# A nanobody against a Caballeronia rhamnogalacturonan lyase domain-containing protein

Target, possibly a single domain of the protein: MPGSVPIRMADPYRHGGHCSLDLVNGQPAPVGRLRVNRQARLEVAGWAFNDVRMPDETNFVLGTSAVQYRAPVARRTSRPDVAEYFKIASLVDSGYDGDFSLSNVPDGTYDVYILMRIKTAVTMCHLRRKLQVTSE

Starting nanobody: QVQLQESGGGLVQAGGSLRLSCAASGSIDDNDILGWYRQAPGKLRELVAAIFYNESTIYADSVKGRFTISRDNAKNTVYLQMNSLKAEDTAVYYCNAVVLSIGKTINYWGQGTQVTVSS

Structure prediction before any mutation:
């Protein structure tokens, strides 16, 4: 992950939206807990949206009750399968792809999320995974 | 393997209500999307409503405000409450479970339940 930033107090968020984590480092994301070495790159892919309009910003987030580490996803990717399932044409852009460094992320176990902003509204979508970051 | 069993269809007068149920058996990942589709004679199958494990929902425009999808994760059951029914809602309603993942899209379908709205 790039350097950590705290969530701004003036930008409250709500839980919601629709999201999936499909691949981690090129492999299908395991259910439950994922183990990664801090020194390796973390590559993720999946899809996320919270409205028919694509969000202005999309971030991948690692969090505990006390702290969050977040970085913007690199790009939106084409997911015509998502658009077709929901019959919503704009969701063709719902894919995301990210490649992150974890060097600034302390060892520990984190919940993983996709954070999406539309104008001032911020939505946190839980990917239902734990990421265990280790030095070993 | 996921198996889906619908119930609750039937004949109802316009303006009336019905509640559809769909019980899922087998293992469904927490990330699975559950939903209802419908198909009227001579028409393509269309999405009616979908619900995620976190209970967020998506509705077709034609049913917004009249239909409500819900799920009971402890029972692996999804419901469709249909109010203010119209003749245009006449169709076979199918329960659906889907995994939408890169390189892996898996759809499970129920047998369908007929809903007929008379005027």
């Amino acid at each position: 992950m790039p350097g950590s930033v705290p969530i701004r107090m003036a930008d409250p968020y709500r839980h919601g939206g629709h999201c999936s984590l499909d691949l981690v480092n090129g492999q299908p994301a395991p259910v439950g807990r994922l183990r990664v070495n801090r020194q390796a790159r973390l590559e993720v892919a999946g899809w996320a949206f919270n409205d028919v309009r694509m969000p202005d910003e999309t971030n991948f987030v690692l969090g505990t009750s006390a702290v969050q580490y977040r970085a913007p996803v690199a790009r939106r990717t084409s997911r015509p399968d998502v658009a077709e399932y929901f019959k919503i044409a704009s969701l063709v852009d719902s894919g995301y792809d990210g490649d992150f460094s974890l060097s600034n992320v302390p060892d520990g176990t984190y919940d993983v999320y996709i954070l999406m902003r539309i104008k001032t509204a911020v939505t946190m979508c839980h990917l239902r995974r734990k990421l265990q970051v280790t030095s070993e | 393997q996921v198996q889906l069993q619908e119930s609750g269809g039937g004949l109802v007068q316009a303006g009336g209500s019905l509640r559809l149920s769909c019980a899922a058996s087998g293992s469904i990942d927490d990330n699975d999307i559950l939903g209802w589709y419908r198909q009227a004679p001579g028409k393509l199958r269309e999405l009616v409503a979908a619900i995620f494990y976190n209970e967020s929902t998506i509705y077709a425009d034609s049913v917004k405000g009249r239909f409500t999808i819900s799920r009971d994760n402890a029972k692996n059951t999804v419901y469709l409450q249909m109010n203010s029914l119209k003749a245009e809602d006449t169709a076979v309603y199918y329960c659906n479970a889907v995994v939408l993942s890169i390189g892996k899209t898996i759809n499970y379908w129920g047998q369908g339940t007929q809903v007929t709205v008379s005027s």

The site centres on the target's aromatic residues Trp47, Phe49, Tyr85 and Phe86, bordered by His18, Asp22, Leu23 and Arg128. All three CDR loops of the binder reach it, as do framework residues Tyr37 and Leu47. Numbering is sequential along each chain, with no antibody scheme applied.

All structures and binding effects here are computed, and none is measured. Each variant is built from the best design so far, called the reference, and compared with it.

## CDR1 and the aromatic patch

The first variant, D30E with N31D, brings a large predicted gain. In the starting CDR1, Asp30 and Asn31 only graze the target around Arg128. Now Glu30 makes a backbone hydrogen bond to that arginine, and Asp31 forms salt bridges with target Arg128 and Arg129, while binder Ser101 loosens against target Asp22. Charge pairing is a likely explanation, though the mutations arrive together. Both are carried forward.

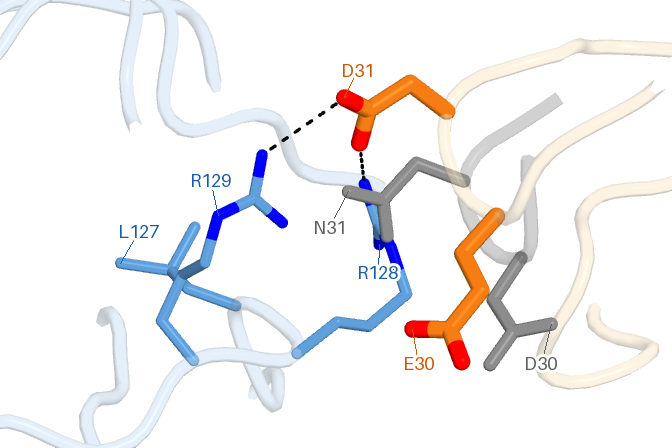
N31D and D30E beside target Leu127, Arg128 and Arg129, with old side chains gray, new ones orange and target residues blue. Each close-up shows one of several predicted models, with close polar atoms joined by dashes; the text follows the consensus of the predictions, so the two can differ.

Combining E30D with I58K gives a far poorer predicted binder, with no reliable placement on the target. In the reference, CDR2's Ile58 rests against target His18, Phe49 and Phe86, where burying a lysine's charge would probably be costly. Asp30 is compatible with the starting complex, so suspicion leans toward the lysine, although it is not tested alone.

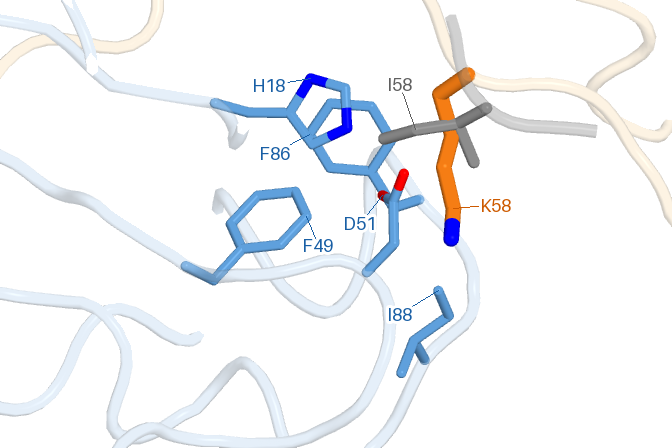
I58K with target His18, Phe49 and Phe86.

The CDR2 variant A50Y, N54L and I58L is far inferior by the score, and its binding geometry is uncertain. Binder Ala50 and Ile58 both lie against target Phe86 in the reference, while Asn54 just brushes target Gly17. Tyrosine may crowd the phenylalanine, and leucine branches differently from isoleucine, but the effects cannot be separated.

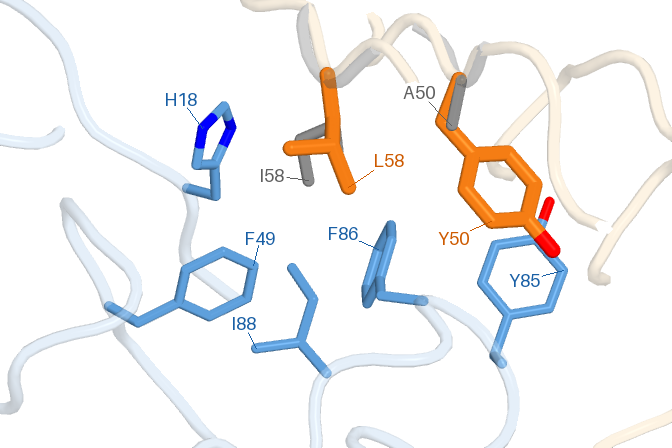
I58L and A50Y overlaid on the reference pose, near target His18, Phe49, Tyr85 and Phe86.

S101T, in CDR3, produces a predicted loss. The serine sits loosely beside target Asp22, Arg79 and Asp81, whereas threonine, with its extra methyl group, presses against Asp22. Elsewhere, binder Ala50 loses its packing with target Phe86, so the closer local fit may come at the expense of the aromatic patch.

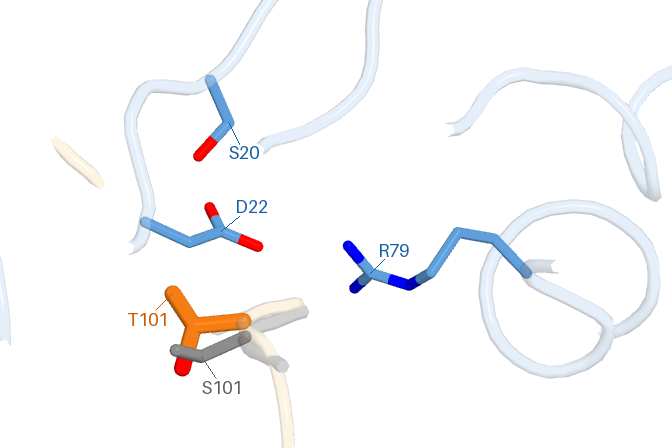
S101T beside target Ser20, Asp22 and Arg79.

With A50G alone, the predicted loss is large. Removing the alanine's methyl group ends its contact with target Phe86, and binder Leu100 loses that ring too. Glycine may leave a gap or make the backbone more flexible, unsettling the surrounding packing.

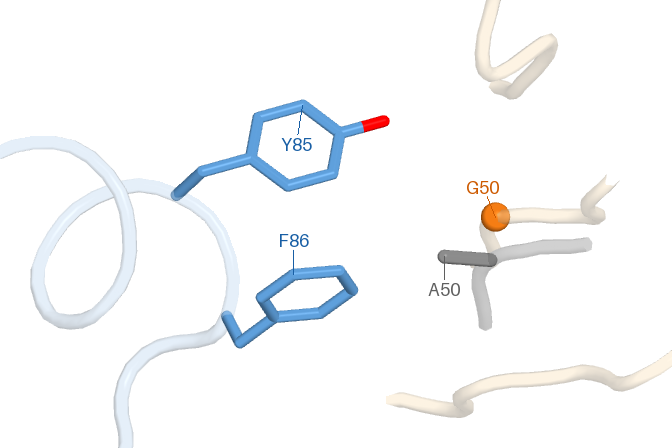
A50G beside target Tyr85 and Phe86.

D31T makes a poorer predicted binder. Neutral threonine gives up the salt bridges to target Arg128 and Arg129 and only skims the former. Binder Glu30 also loses its backbone hydrogen bond and Ala50 its contact with target Phe86, although Ser101 regains packing with target Asp22. This single mutation supports the idea that a negative charge at position 31 helps hold CDR1 against the arginines.

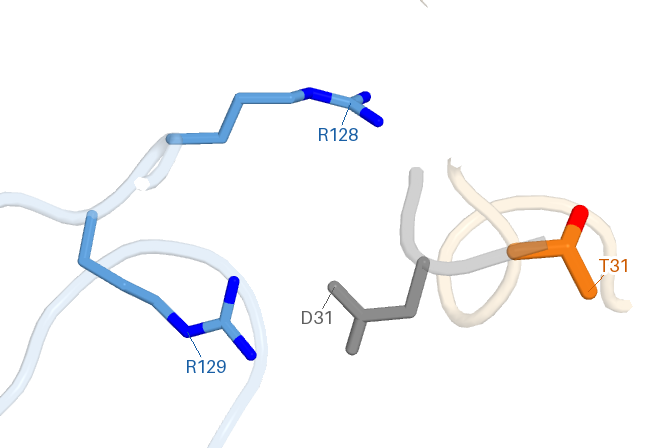
D31T with target Arg128 and Arg129.

## The CDR2 and CDR3 surfaces

Together, E30D, F52L and I102P are far inferior by the score, and no dependable complex emerges. In the reference, Phe52 lies against target His18, Trp47 and Phe86. Binder Ile102 contacts target Asp22, Leu23 and Ala45, and its backbone hydrogen-bonds to Asp22. Leucine offers less surface than phenylalanine, and proline has no backbone NH to donate, so either could contribute, as could the shorter acid at position 30.

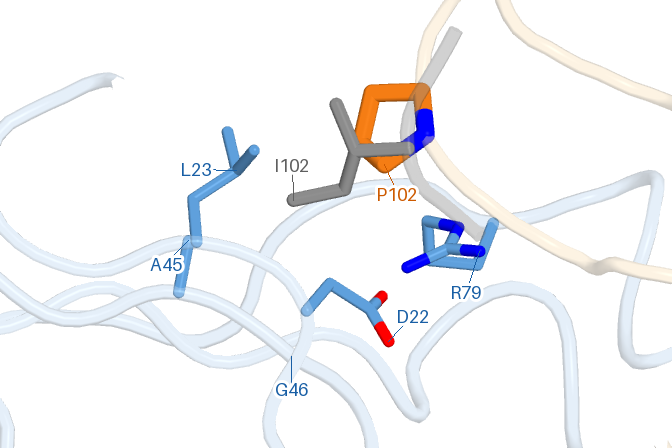
I102P among target Asp22, Leu23, Ala45 and Arg79.

The variant carrying N54D, K104R and N107L is a far better predicted binder. Two CDR3 positions that had no stable contact now reach the target: Arg104 lies against target Pro28, and Leu107 lightly touches target Tyr85. In CDR2, Asp54 gives up the asparagine's marginal contact with target Gly17. These modest changes do not fully explain so large a gain, and no single mutation can be credited. All three enter the reference.

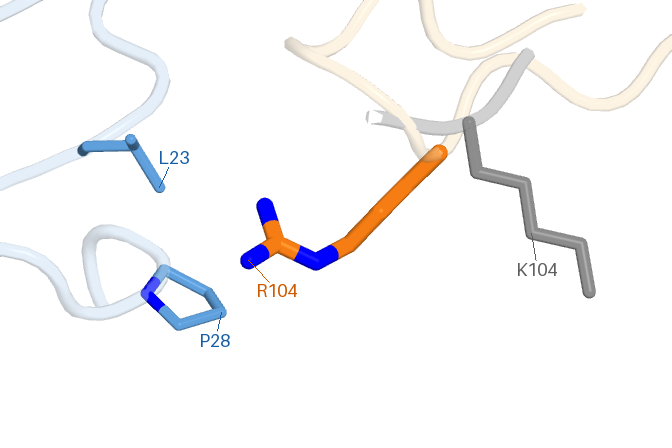
K104R near target Leu23 and Pro28.

E55R leads to a large predicted loss. Neither glutamate nor arginine at this CDR2 position makes a lasting target contact, yet the binder shifts its pose. Reversing the charge may be unfavourable for a binder approaching a site with several arginines, but direct contacts offer no explanation.

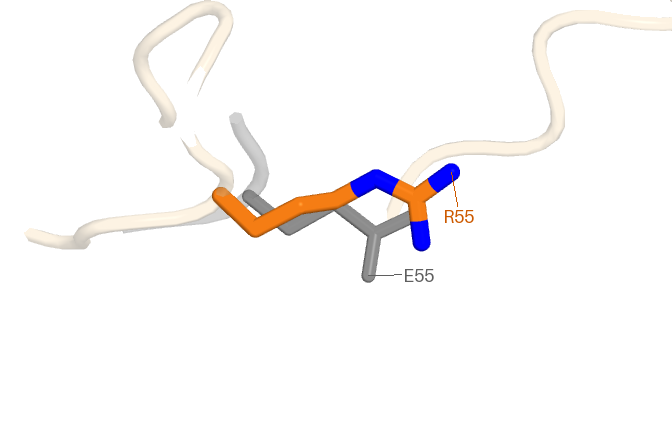
E55R with the old binder overlaid on the new pose, and no target residue close enough to draw.

Pairing A50Y with V98Y gives a variant far inferior by the score, whose position on the target is unresolved. In the current reference, Val98 packs against target Tyr85, and Ala50 lightly touches target Tyr85 and Phe86. There is probably too little room for two added rings where the target's own aromatic side chains meet the binder.

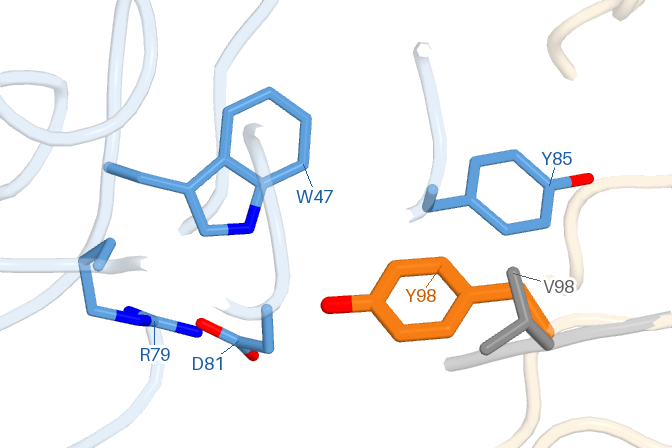
V98Y overlaid on the reference pose, with target Trp47, Arg79, Asp81 and Tyr85.

A large predicted loss follows S56H with N96I, again without a trustworthy bound structure. Binder Asn96 both packs against and hydrogen-bonds to target Tyr85, and an isoleucine side chain cannot supply that bond. Binder Ser56 sits just within reach of target His18, where a histidine may be too bulky. Either mutation could be responsible.

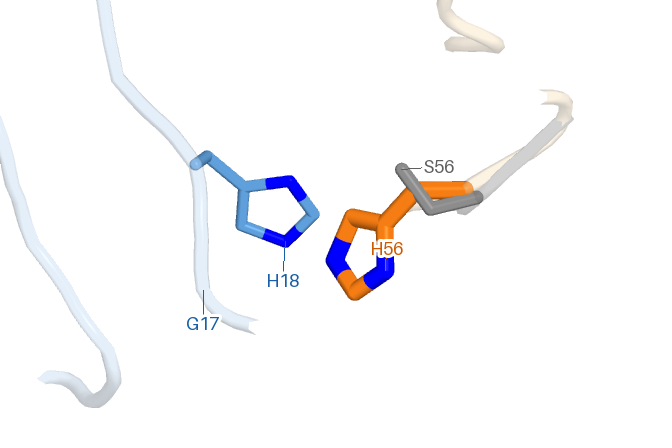
S56H overlaid on the reference pose, beside target Gly17 and His18.

F52Y yields a far poorer predicted binder that cannot be placed with confidence. The only addition is a hydroxyl on the ring that nestles among target His18, Trp47 and Phe86. This suggests a snug pocket, lacking either the space or a hydrogen-bond partner for a polar group at the ring's tip.

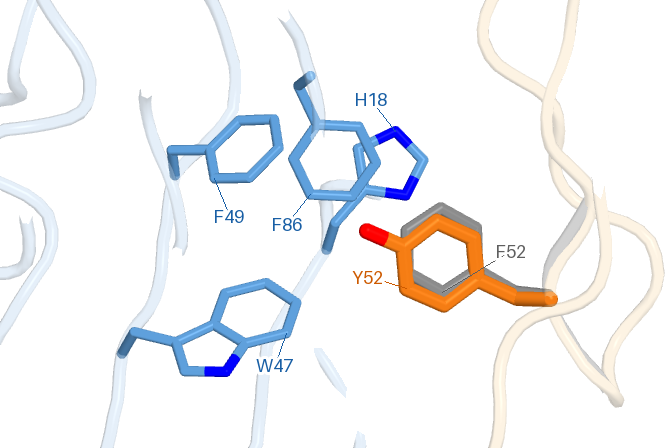
F52Y overlaid on the reference pose, among target His18, Trp47, Phe49 and Phe86.

## The loop edges and the packing around Trp47 and Tyr85

D32F, in CDR1, is superior by the score and joins the reference. Neither side chain makes a consistent target contact. Nearby, binder Asp29 gains packing against target Val31, while in CDR3, Leu100, Ile102 and Arg104 lose their contacts with target Val82, Ala45 and Pro28, respectively. The benefit may be indirect, perhaps through the shape of CDR1, but the contacts do not settle it.

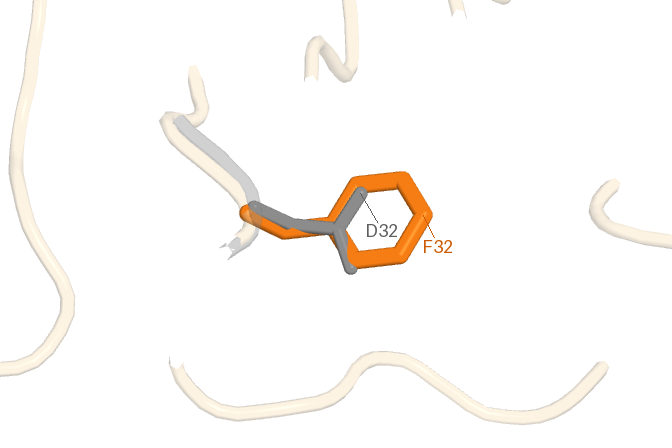
D32F, with no target residue close enough to draw.

For G103L, the result is a large predicted loss. The CDR3 glycine only grazes target Pro28, whereas leucine packs against both Pro28 and Leu23. Binder Leu100 and Ile102 recover their contacts with target Val82 and Ala45, and Ser101 loses its packing with target Asp22. The added packing makes the loss hard to explain from contacts. Glycine may allow a loop conformation that leucine strains.

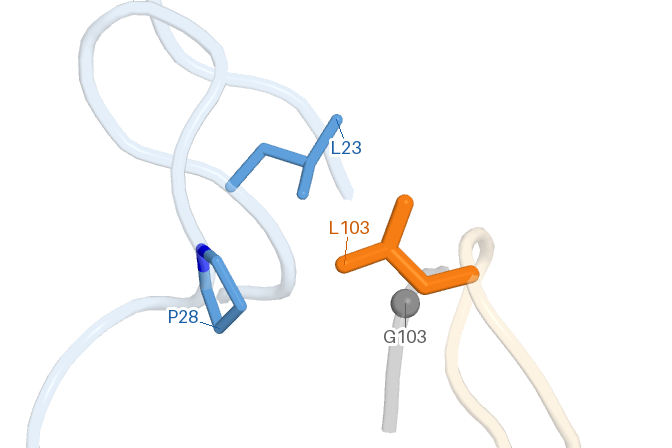
G103L beside target Leu23 and Pro28.

The combination of T57H, V98L and I102Y is far inferior by the score. Each new residue keeps its predecessor's partners: His57 brushes target His18, Leu98 meets target Tyr85, and Tyr102 retains the backbone bond to target Asp22 and the packing around it. Around target Tyr85, however, binder Ile33 and Tyr37 lose their packing and Asn96 its hydrogen bond. New packing by binder Leu107 on that ring, and by Leu100 on target Val82, apparently does not compensate. The larger Leu98 may displace the ring, though this variant does not isolate it.

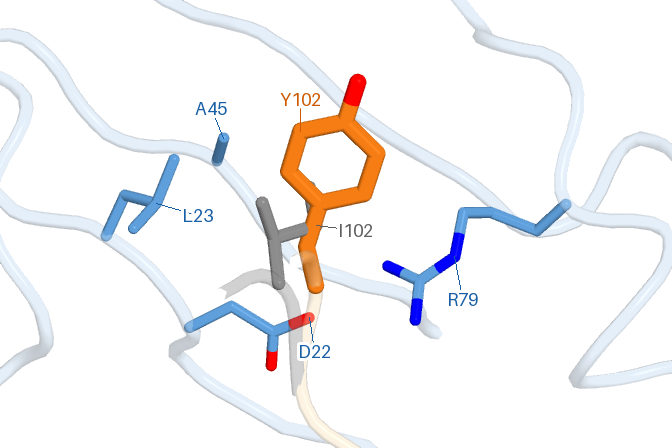
I102Y with target Asp22, Leu23, Ala45 and Arg79.

I33Q with I58L makes a far poorer predicted binder, with no well-defined pose. The two isoleucines cover different parts of the aromatic patch, Ile33 against target Trp47 and Tyr85, and Ile58 against target His18, Phe49 and Phe86. A polar amide at one position and altered branching at the other could each weaken that fit.

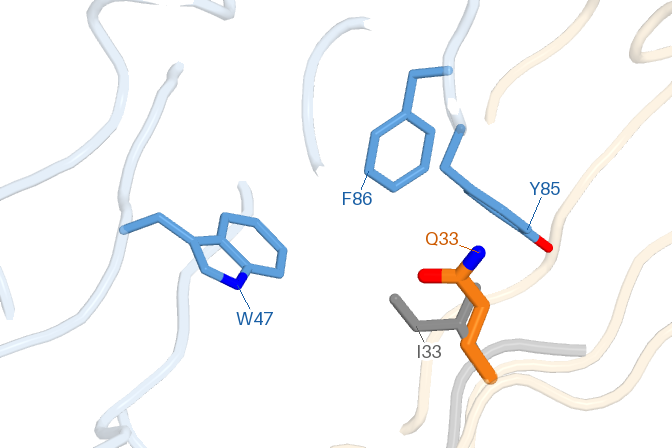
I33Q overlaid on the reference pose, beside target Trp47, Tyr85 and Phe86.

Introducing L34W, F52S and L100M causes a large predicted loss. Binder position 34 stays at the margin of target Tyr85. Ser52 gives up the phenylalanine's aromatic packing and only skims target Gly17 and His18. Met100 keeps the backbone bond to target Trp47 and adds one to Arg79, but trades packing on Trp47 for Val82. Binder Tyr53 and Ser56 gain contacts at the rim, while Asp29 and Glu30 lose theirs. Uncovering target Trp47 is a plausible cause, shared between two of the mutations.

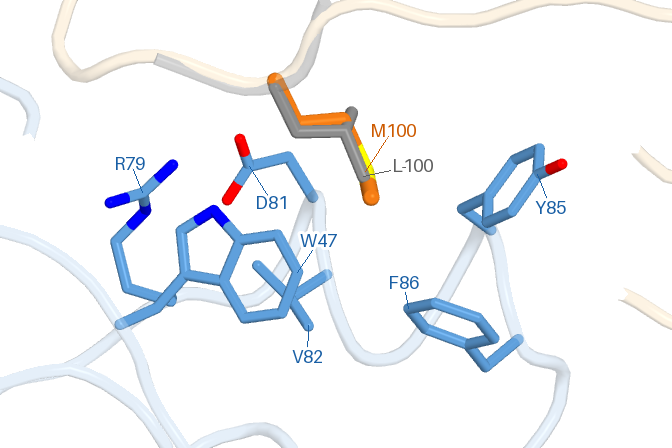
L100M among target Trp47, Arg79, Val82, Tyr85 and Phe86.

L100K is far inferior by the score and leaves the complex poorly determined. The reference leucine sits against target Trp47, Tyr85 and Phe86, with its backbone hydrogen-bonded to Trp47. Lysine probably fills this hydrophobic space less well and brings a charge that is costly to strip of water.

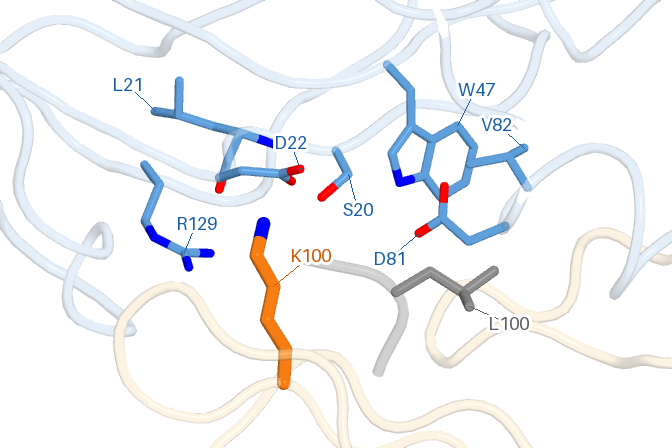
L100K overlaid on the reference pose, near target Asp22, Trp47, Asp81 and Val82.

## The whole interface

The best design carries D30E, N31D, D32F, N54D, K104R and N107L. It is a far better predicted binder than the starting nanobody, and its interface is modelled with confidence.

Final nanobody: QVQLQESGGGLVQAGGSLRLSCAASGSIDEDFILGWYRQAPGKLRELVAAIFYDESTIYADSVKGRFTISRDNAKNTVYLQMNSLKAEDTAVYYCNAVVLSIGRTILYWGQGTQVTVSS

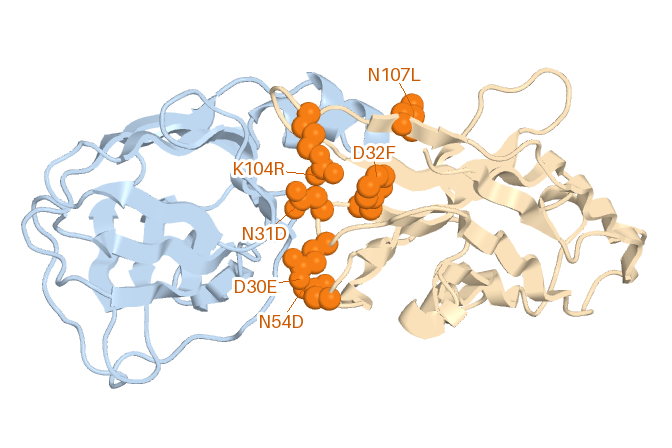
The final complex, with the target pale blue, the binder pale orange and the side chains that differ from the start as orange spheres.

The predictions favour a close hydrophobic fit over target Trp47, Phe49, Tyr85 and Phe86, supplied by binder Ile33, Leu47, Phe52, Ile58, Val98 and Leu100, with a small alanine at position 50. Binder Tyr37 and Asn96 add hydrogen bonds to target Tyr85. At the rim, the models favour an acidic residue at position 31 facing target Arg128 and Arg129, supported by the backbone bond from Glu30. Binder Ser101 and the backbone of Ile102 bond to target Asp22, and Ser56 to target His18. Phe32 appears to help indirectly, while Asp54, Arg104 and Leu107 are supported only as a group.

Single mutations argue against a hydroxyl on Phe52, lysine at 100, glycine at 50, arginine at 55, threonine at 31 or 101, and leucine in place of Gly103. Combined variants also caution, less specifically, against extra bulk or polarity over the aromatic patch. The predicted gains come from changes around the edge that leave the core side chains in place.